The target was the UPF0235 protein AMET1_0131 from Methanonatronarchaeum.

Target sequence: MEGALKKTNSDVQLRVNVNPGQNKTQITGYNEWRQRIRIDVKEPPEKGKANKELINYLQNILSVNKNDISITKGHRQNKKTIKIRDIEPNQIIEKLKKK

Starting nanobody, numbered sequentially along the chain: QVQLQESGGGLVQAGGSLRLSCTVSGRVDWLSALGWFRQAAGKGREFVAAMIWAFNYQYHTDSVKGRFTISKDSAKNTMYLQMNSLKPEDTAVYYCAHTDNFPAIESPEDYDNWGQGTQVTVSS

Predicted complex (target, then binder):
């Protein structure tokens, strides 16, 4: 069974389920059935606003460079895969527990 | 409050296999650490394997890598330890443990909740 976090070489993939147009951008929990981290995003889905807000949020809480984080699947869907370079799974877990 | 119950221990010949279960009562937080530790007679508890509940990311001590596999069944709130190619030195009481605090994964002192243990005996 594949979880929400997967390491490939020096990259990590993070599987999320995004809820755009919310009051606040925040991680709200974990969906066990979908194996995805639930994230509310304050920006609406139109014109890539939610995607930009999501990446800014994750960049800040994970303390990674803008060039090292991107959406690789699900640009137009709520279910997305995020690729993050130059970070180890333990570092991600530590930062997520602090939030 | 989380409570843990191990099962599946027993006597097995060297080279054999055994699967341990750790059934968790209560809700397991998605970032919880769940681990397996073992204690041989006259020794302290040593780390065997662990996982973060939500993640496909596992930790194993070197002596069990390739032989032991940790897994879960979220619907049954159960963690498993599949032990293959068992050796007499694997003989111990096996404990499952849980914490919601950020642990040093391999450090037993960082885990808050423990099961009562299940005996695994591997004969030559």
């Amino acid at each position: 069974m594949e979880g929400a976090l997967k390491k490939t070489n020096s990259d990590v993939q993070l599987r999320v389920n995004v809820n755009p147009g919310q009051n606040k951008t925040q991680i709200t929990g974990y969906n066990e059935w979908r194996q995805r981290i639930r994230i509310d995003v304050k920006e609406p889905p139109e014109k890539g606003k939610a995607n930009k807000e999501l990446i800014n949020y994750l960049q800040n809480i994970l303390s990674v460079n803008k060039n090292d984080i991107s959406i690789t699947k699900g640009h137009r869907q709520n279910k997305k895969t995020i690729k993050i370079r130059d970070i180890e799974p333990n570092q991600i877990i530590e930062k997520l527990k602090k939030k | 409050q989380v409570q843990l119950q191990e099962s599946g221990g027993g006597l097995v010949q060297a080279g054999g296999s055994l699967r341990l279960s750790c059934t968790v009562s209560g809700r397991v937080d998605w970032l919880s650490a769940l681990g397996w530790f073992r204690q041989a007679a006259g020794k302290g508890r040593e780390f065997v394997a662990a996982m973060i509940w939500a993640f496909n990311y596992q930790y194993h001590t070197d002596s069990v890598k390739g032989r032991f596999t940790i897994s879960k069944d979220s619907a049954k709130n159960t963690m498993y330890l599949q032990m293959n190619s068992l050796k007499p030195e694997d003989t111990a009481v096996y404990y499952c443990a849980h914490t919601d605090n950020f642990p040093a994964i391999e450090s037993p002192e960082d885990y808050d909740n423990w099961g009562q243990g299940t005996q695994v005996t591997v004969s030559s």

Nothing here was measured at the bench: the structures and all effects on binding are a model's predictions.

We began with W30V, A54V and F102H in the nanobody, and computed binding went down sharply. In the starting design, our first incumbent, Trp30 lay against the target's Ile27, Tyr30 and Ile37. Binder Ala54 touched Tyr30 and made a backbone hydrogen bond to it, while Phe102 covered the target's helical Ile93, Glu94 and Lys97. The mutant could not be placed reliably, perhaps because shrinking two aromatic side chains cost too much nonpolar surface.

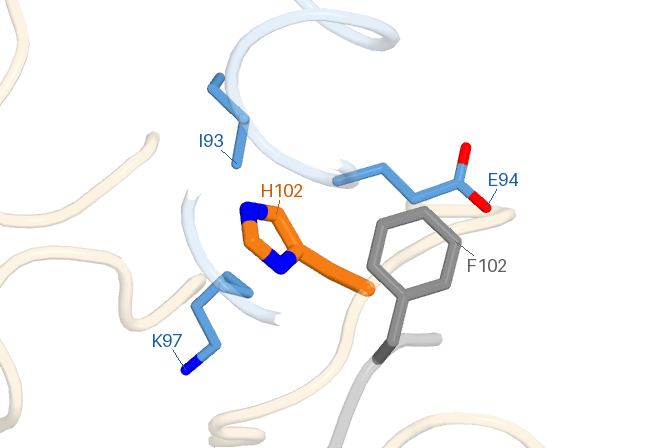
F102H beside target Ile93, Glu94 and Lys97, with the old side chain gray, the new one orange and the target's residues blue. Dashes in these pictures mark polar contacts in a single prediction; the discussion ignores those that don't recur across predictions.

The pair L31E and A54L was predicted to impair binding severely. Leu31, in CDR1, had rested on the target's Leu96 and Lys97, with a backbone hydrogen bond to the lysine. No dependable pose emerged, but glutamate may have brought charge into a greasy contact, and leucine at 54 may have crowded target Tyr30.

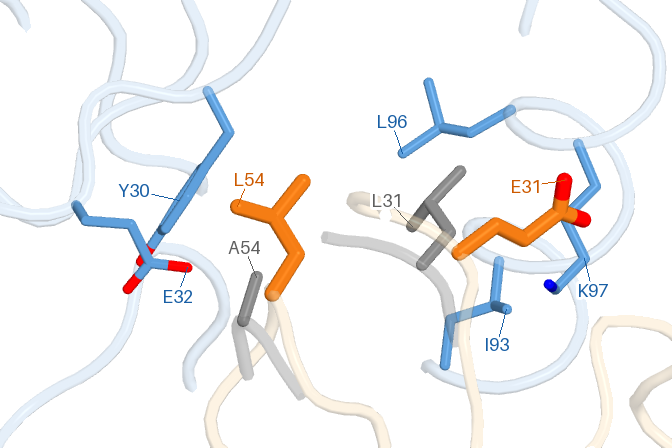
L31E and A54L laid onto the incumbent's pose, with target Tyr30, Leu96 and Lys97.

With D100N and P103L, both in CDR3, computed binding went down. Binder Asp100 had only grazed target Lys97, and Pro103 had no lasting contact. The mutant's placement was uncertain, and those sparse contacts did not explain the loss.

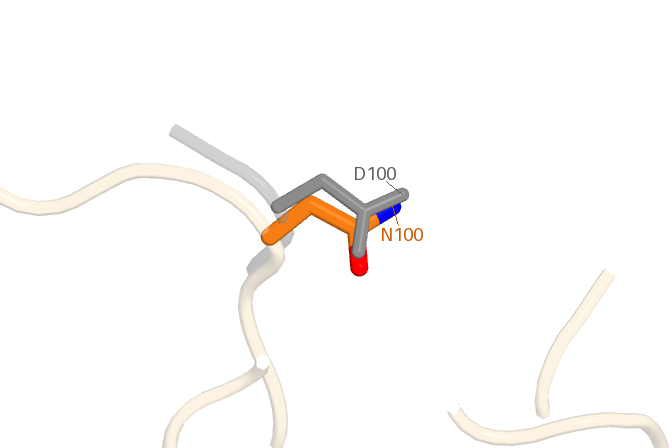
D100N, with no target residue near enough to be drawn.

Combining A54G, F55L and P103L was computed to be strongly unfavorable. Phe55, in CDR2, had leaned on the target's Ala4, Leu5 and Ile93. Leucine kept the side chain hydrophobic, but without a trustworthy pose we could not tell how it sat or which substitution mattered.

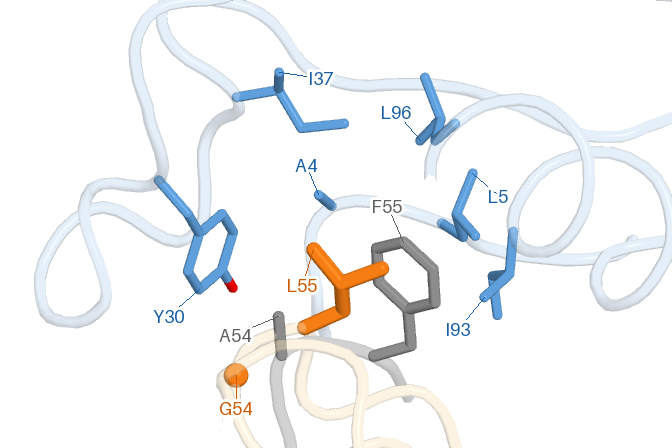
F55L and A54G near target Ala4, Leu5, Tyr30 and Ile93.

The combination of S32D, A54G and F55L was predicted to improve binding greatly, and this mutant became the incumbent. Where Ser32 had merely brushed target Lys97, Asp32 formed a salt bridge. Gly54 kept the backbone hydrogen bond to target Tyr30 and added one to Gln35. Leu55 fitted among the target's Leu5, Tyr30 and Ile93, and binder Tyr57 now reached Ile93 too. A few contacts lapsed, including binder Trp30 with target Ile27.

Notice that the previous mutant shared both CDR2 substitutions, but carried P103L in place of S32D. The new charge pair, the retained proline, or both probably made the difference.

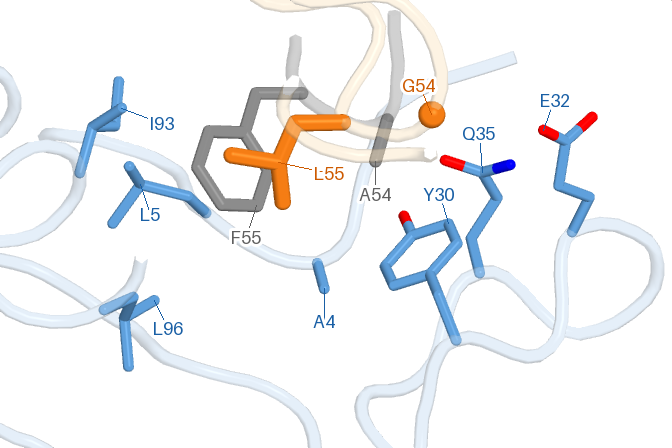
F55L and A54G among target Leu5, Tyr30, Gln35 and Ile93.

On that new background came D100N, N101S and P103L, and computed binding fell steeply. Locally, little changed: binder residue 100 kept its backbone hydrogen bond to target Lys97, residue 101 still skimmed that lysine, and residue 103 stayed out of steady contact. Elsewhere, despite some new packing, binder Leu55 lost target Leu5 and Phe102 lost Ile93. An altered CDR3 shape may have shifted the whole fit.

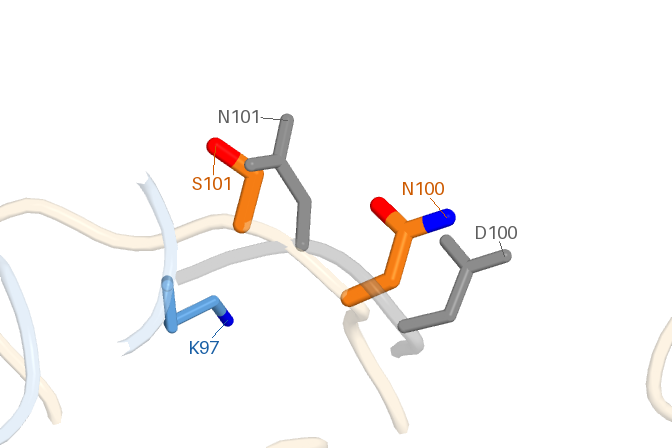
D100N and N101S beside target Lys97.

Next, W53H, L55M and F102R were computed to be highly unfavorable. Binder Trp53 had hardly met target Glu32, but Leu55 and Phe102 both pressed on target Ile93. No reliable pose was found. Arginine could in principle pair with target Glu94, yet it seems a poor substitute for a ring covering isoleucine.

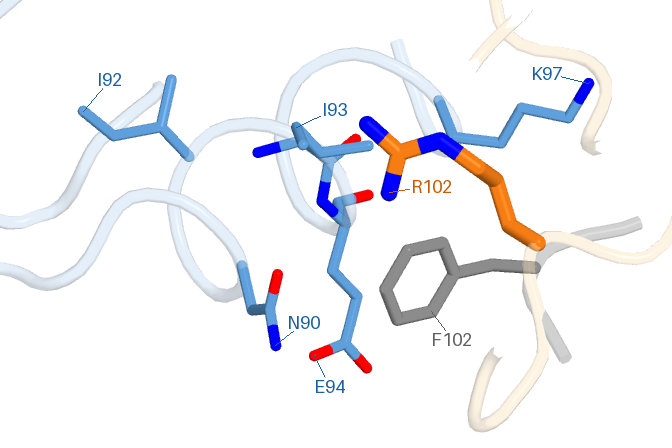
F102R laid onto the incumbent's pose, with target Asn90, Ile93 and Glu94.

The mutant carrying W30V, Y57I and D100Q was predicted to impair binding heavily. The binder's Trp30 had spanned target Gly29, Tyr30 and Ile37, Tyr57 had covered Pro89 and Ile93, and Asp100 had bonded to Lys97 through the backbone. The new contacts were unresolved, though short, branched side chains would probably struggle to replace two broad rings.

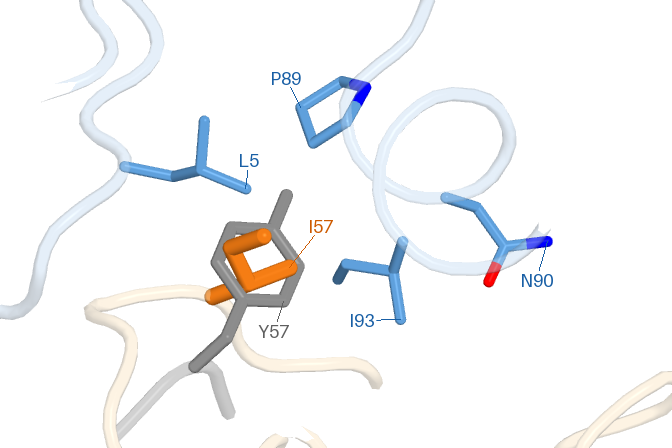
Y57I near target Pro89 and Ile93.

For L31I, I52L and Y57M, computed binding dropped a long way. Binder Leu31 had met target Leu96 and Lys97, while Ile52 and Tyr57 both touched Ile93. These substitutions all kept nonpolar character, yet no convincing pose remained, suggesting that shape mattered as well as greasiness.

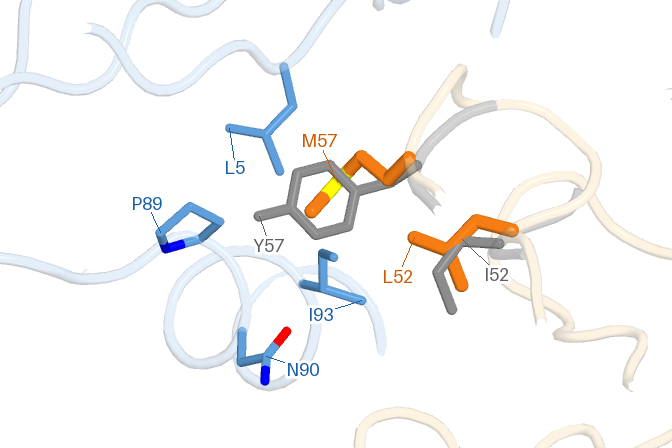
Y57M and I52L laid onto the incumbent's pose, with target Pro89 and Ile93.

Then came F102V, A104G and Y111W, which were computed to be very unfavorable. Of these CDR3 residues, only Phe102 had steadily engaged the target, at Asn90, Ile93 and Glu94. The mutant had no secure placement; a smaller side chain at 102 and a loop loosened by glycine were both plausible causes.

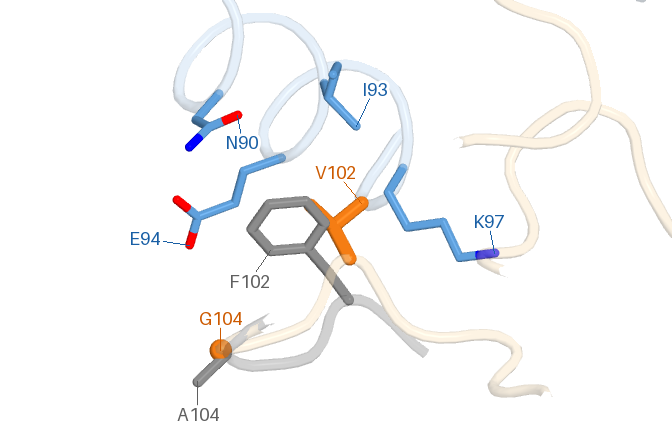
F102V and A104G laid onto the incumbent's pose, with target Asn90, Ile93 and Glu94.

Together, F102V and P103L were predicted to impair binding. Val102 kept the target's Ile93 and Glu94 and exchanged Asn90 for Lys97, while Leu103 newly reached Asn90 and Glu94. Binder Leu31 gained target Ile93, but Tyr57 lost it, and Asp100 lost its hydrogen bond to Lys97. The new contacts apparently did not repay the old ones.

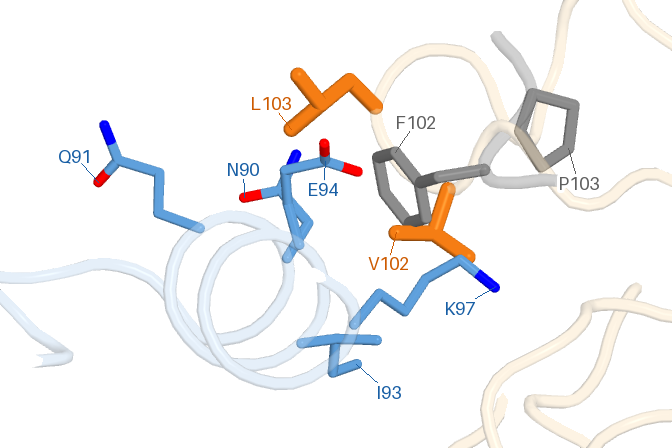
F102V and P103L against target Asn90, Ile93, Glu94 and Lys97.

With L31E, Y57I and F102R, computed binding went down drastically. All three original binder residues had packed along the target's helical stretch from Pro89 to Lys97. No pose could be trusted, but two new charges and a shorter side chain plausibly spoiled that hydrophobic cover.

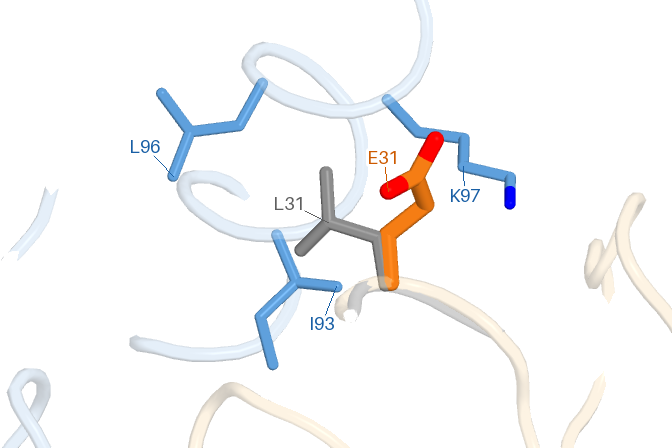
L31E laid onto the incumbent's pose, with target Ile93, Leu96 and Lys97.

In CDR2, the set I52V, G54A and L55D was computed to be deeply unfavorable. Binder Ile52 had touched target Ile93, Gly54 had bonded to Tyr30 and Gln35, and Leu55 had nestled among Leu5, Tyr30 and Ile93. The mutant's position was unresolved. I would suspect the aspartate most, since burying a charge among such residues is costly.

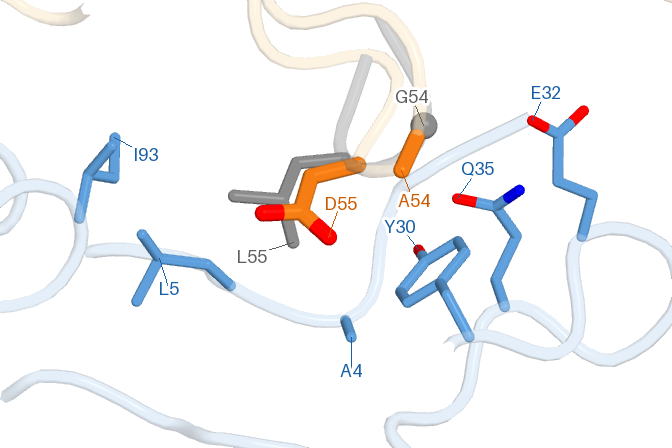
L55D and G54A laid onto the incumbent's pose, with target Leu5, Tyr30, Gln35 and Ile93.

Pairing D100N with D110G was predicted to improve binding, and this mutant took over as the incumbent. Asn100 kept the backbone hydrogen bond to target Lys97, and binder position 110 had no steady contact before or after. Binder Asn56 even lost a hydrogen bond to the backbone of target Met1. The contacts therefore did not explain the gain. D100N had also appeared in two unfavorable mutants, both containing P103L, so its own effect remained unknown.

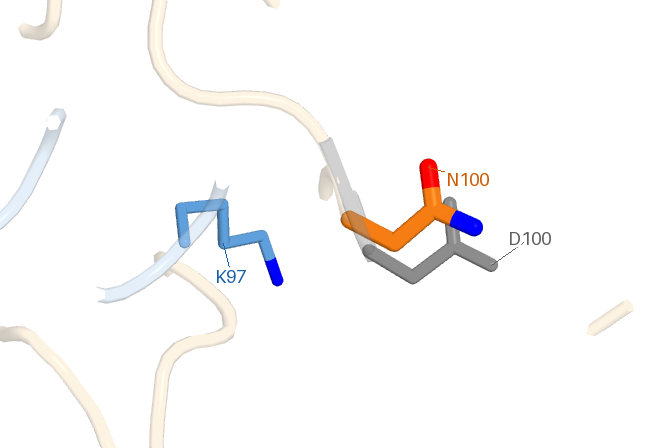
D100N beside target Lys97.

When N56G, F102V and P103L were added, computed binding went down. Binder position 56 was marginal either way, glancing off target Met1. Val102 again traded target Asn90 for Lys97, Leu103 touched Glu94, and Leu55 picked up Ala4. Here too, extra contacts seemed not to make up for losing the aromatic ring, the proline, or both.

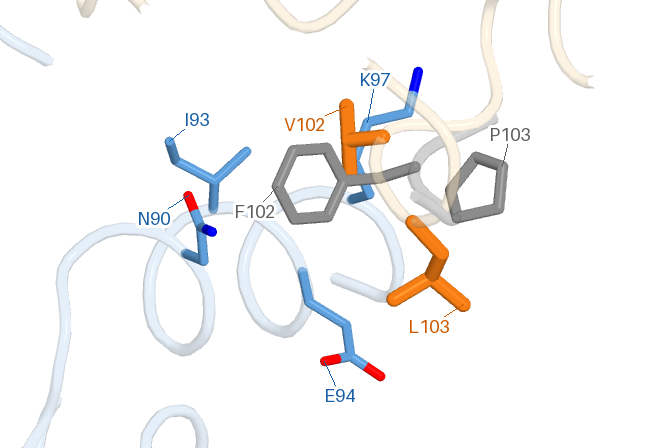
F102V and P103L near target Asn90, Ile93, Glu94 and Lys97.

The substitutions L31Y, L55Y and N100P were predicted to impair binding profoundly. Both binder leucines had occupied nonpolar sites, one by target Leu96 and the other by Leu5, Tyr30 and Ile93. With no credible pose, we could only infer that tyrosines were too bulky, or that proline, which has no backbone NH, disturbed the hydrogen bond to target Lys97.

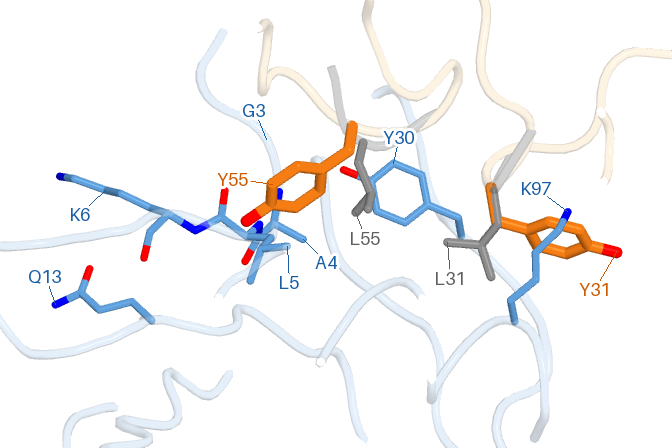
L55Y and L31Y laid onto the incumbent's pose, with target Leu5, Tyr30 and Lys97.

The best design overall thus carried S32D, A54G, F55L, D100N and D110G. Its predicted binding was far better than that of the starting design, and its modelled interface was moderately confident.

Final sequence: QVQLQESGGGLVQAGGSLRLSCTVSGRVDWLDALGWFRQAAGKGREFVAAMIWGLNYQYHTDSVKGRFTISKDSAKNTMYLQMNSLKPEDTAVYYCAHTNNFPAIESPEGYDNWGQGTQVTVSS

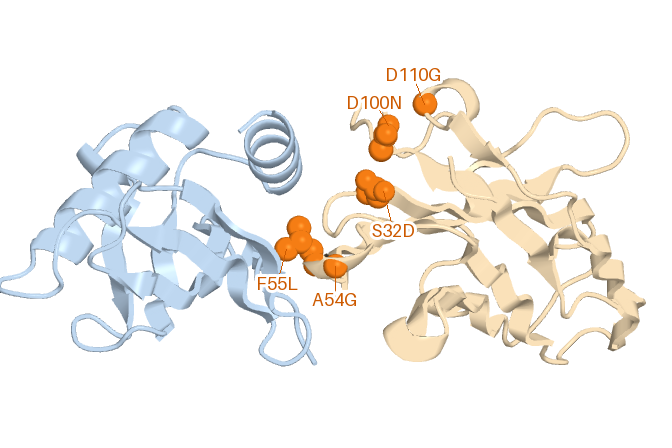
The final complex, with the target pale blue, the binder pale orange and the side chains that differ from the start as orange spheres.

So what did this target want? The predictions favored hydrophobic cover around its Ile93, supplied by binder Ile52, Leu55, Tyr57 and Phe102. On either side, binder Trp30 lay across the target's strands at Tyr30 and Ile37, and Leu31 met Leu96. A small residue at binder position 54 made a backbone hydrogen bond to target Tyr30. Polar partners completed the site: binder Asp32 and the backbone bond at position 100 for target Lys97, Tyr59 for Asn90, and framework Lys72 and Ser74 for Glu32.

The predictions disfavored mutants that put charge at binder positions 31, 55 or 102, added bulk at 31, 54 or 55, removed the rings at 30, 57 or 102, or replaced Pro103 with leucine. Since substitutions always came in groups, these were recurring patterns, and no single residue's effect was isolated.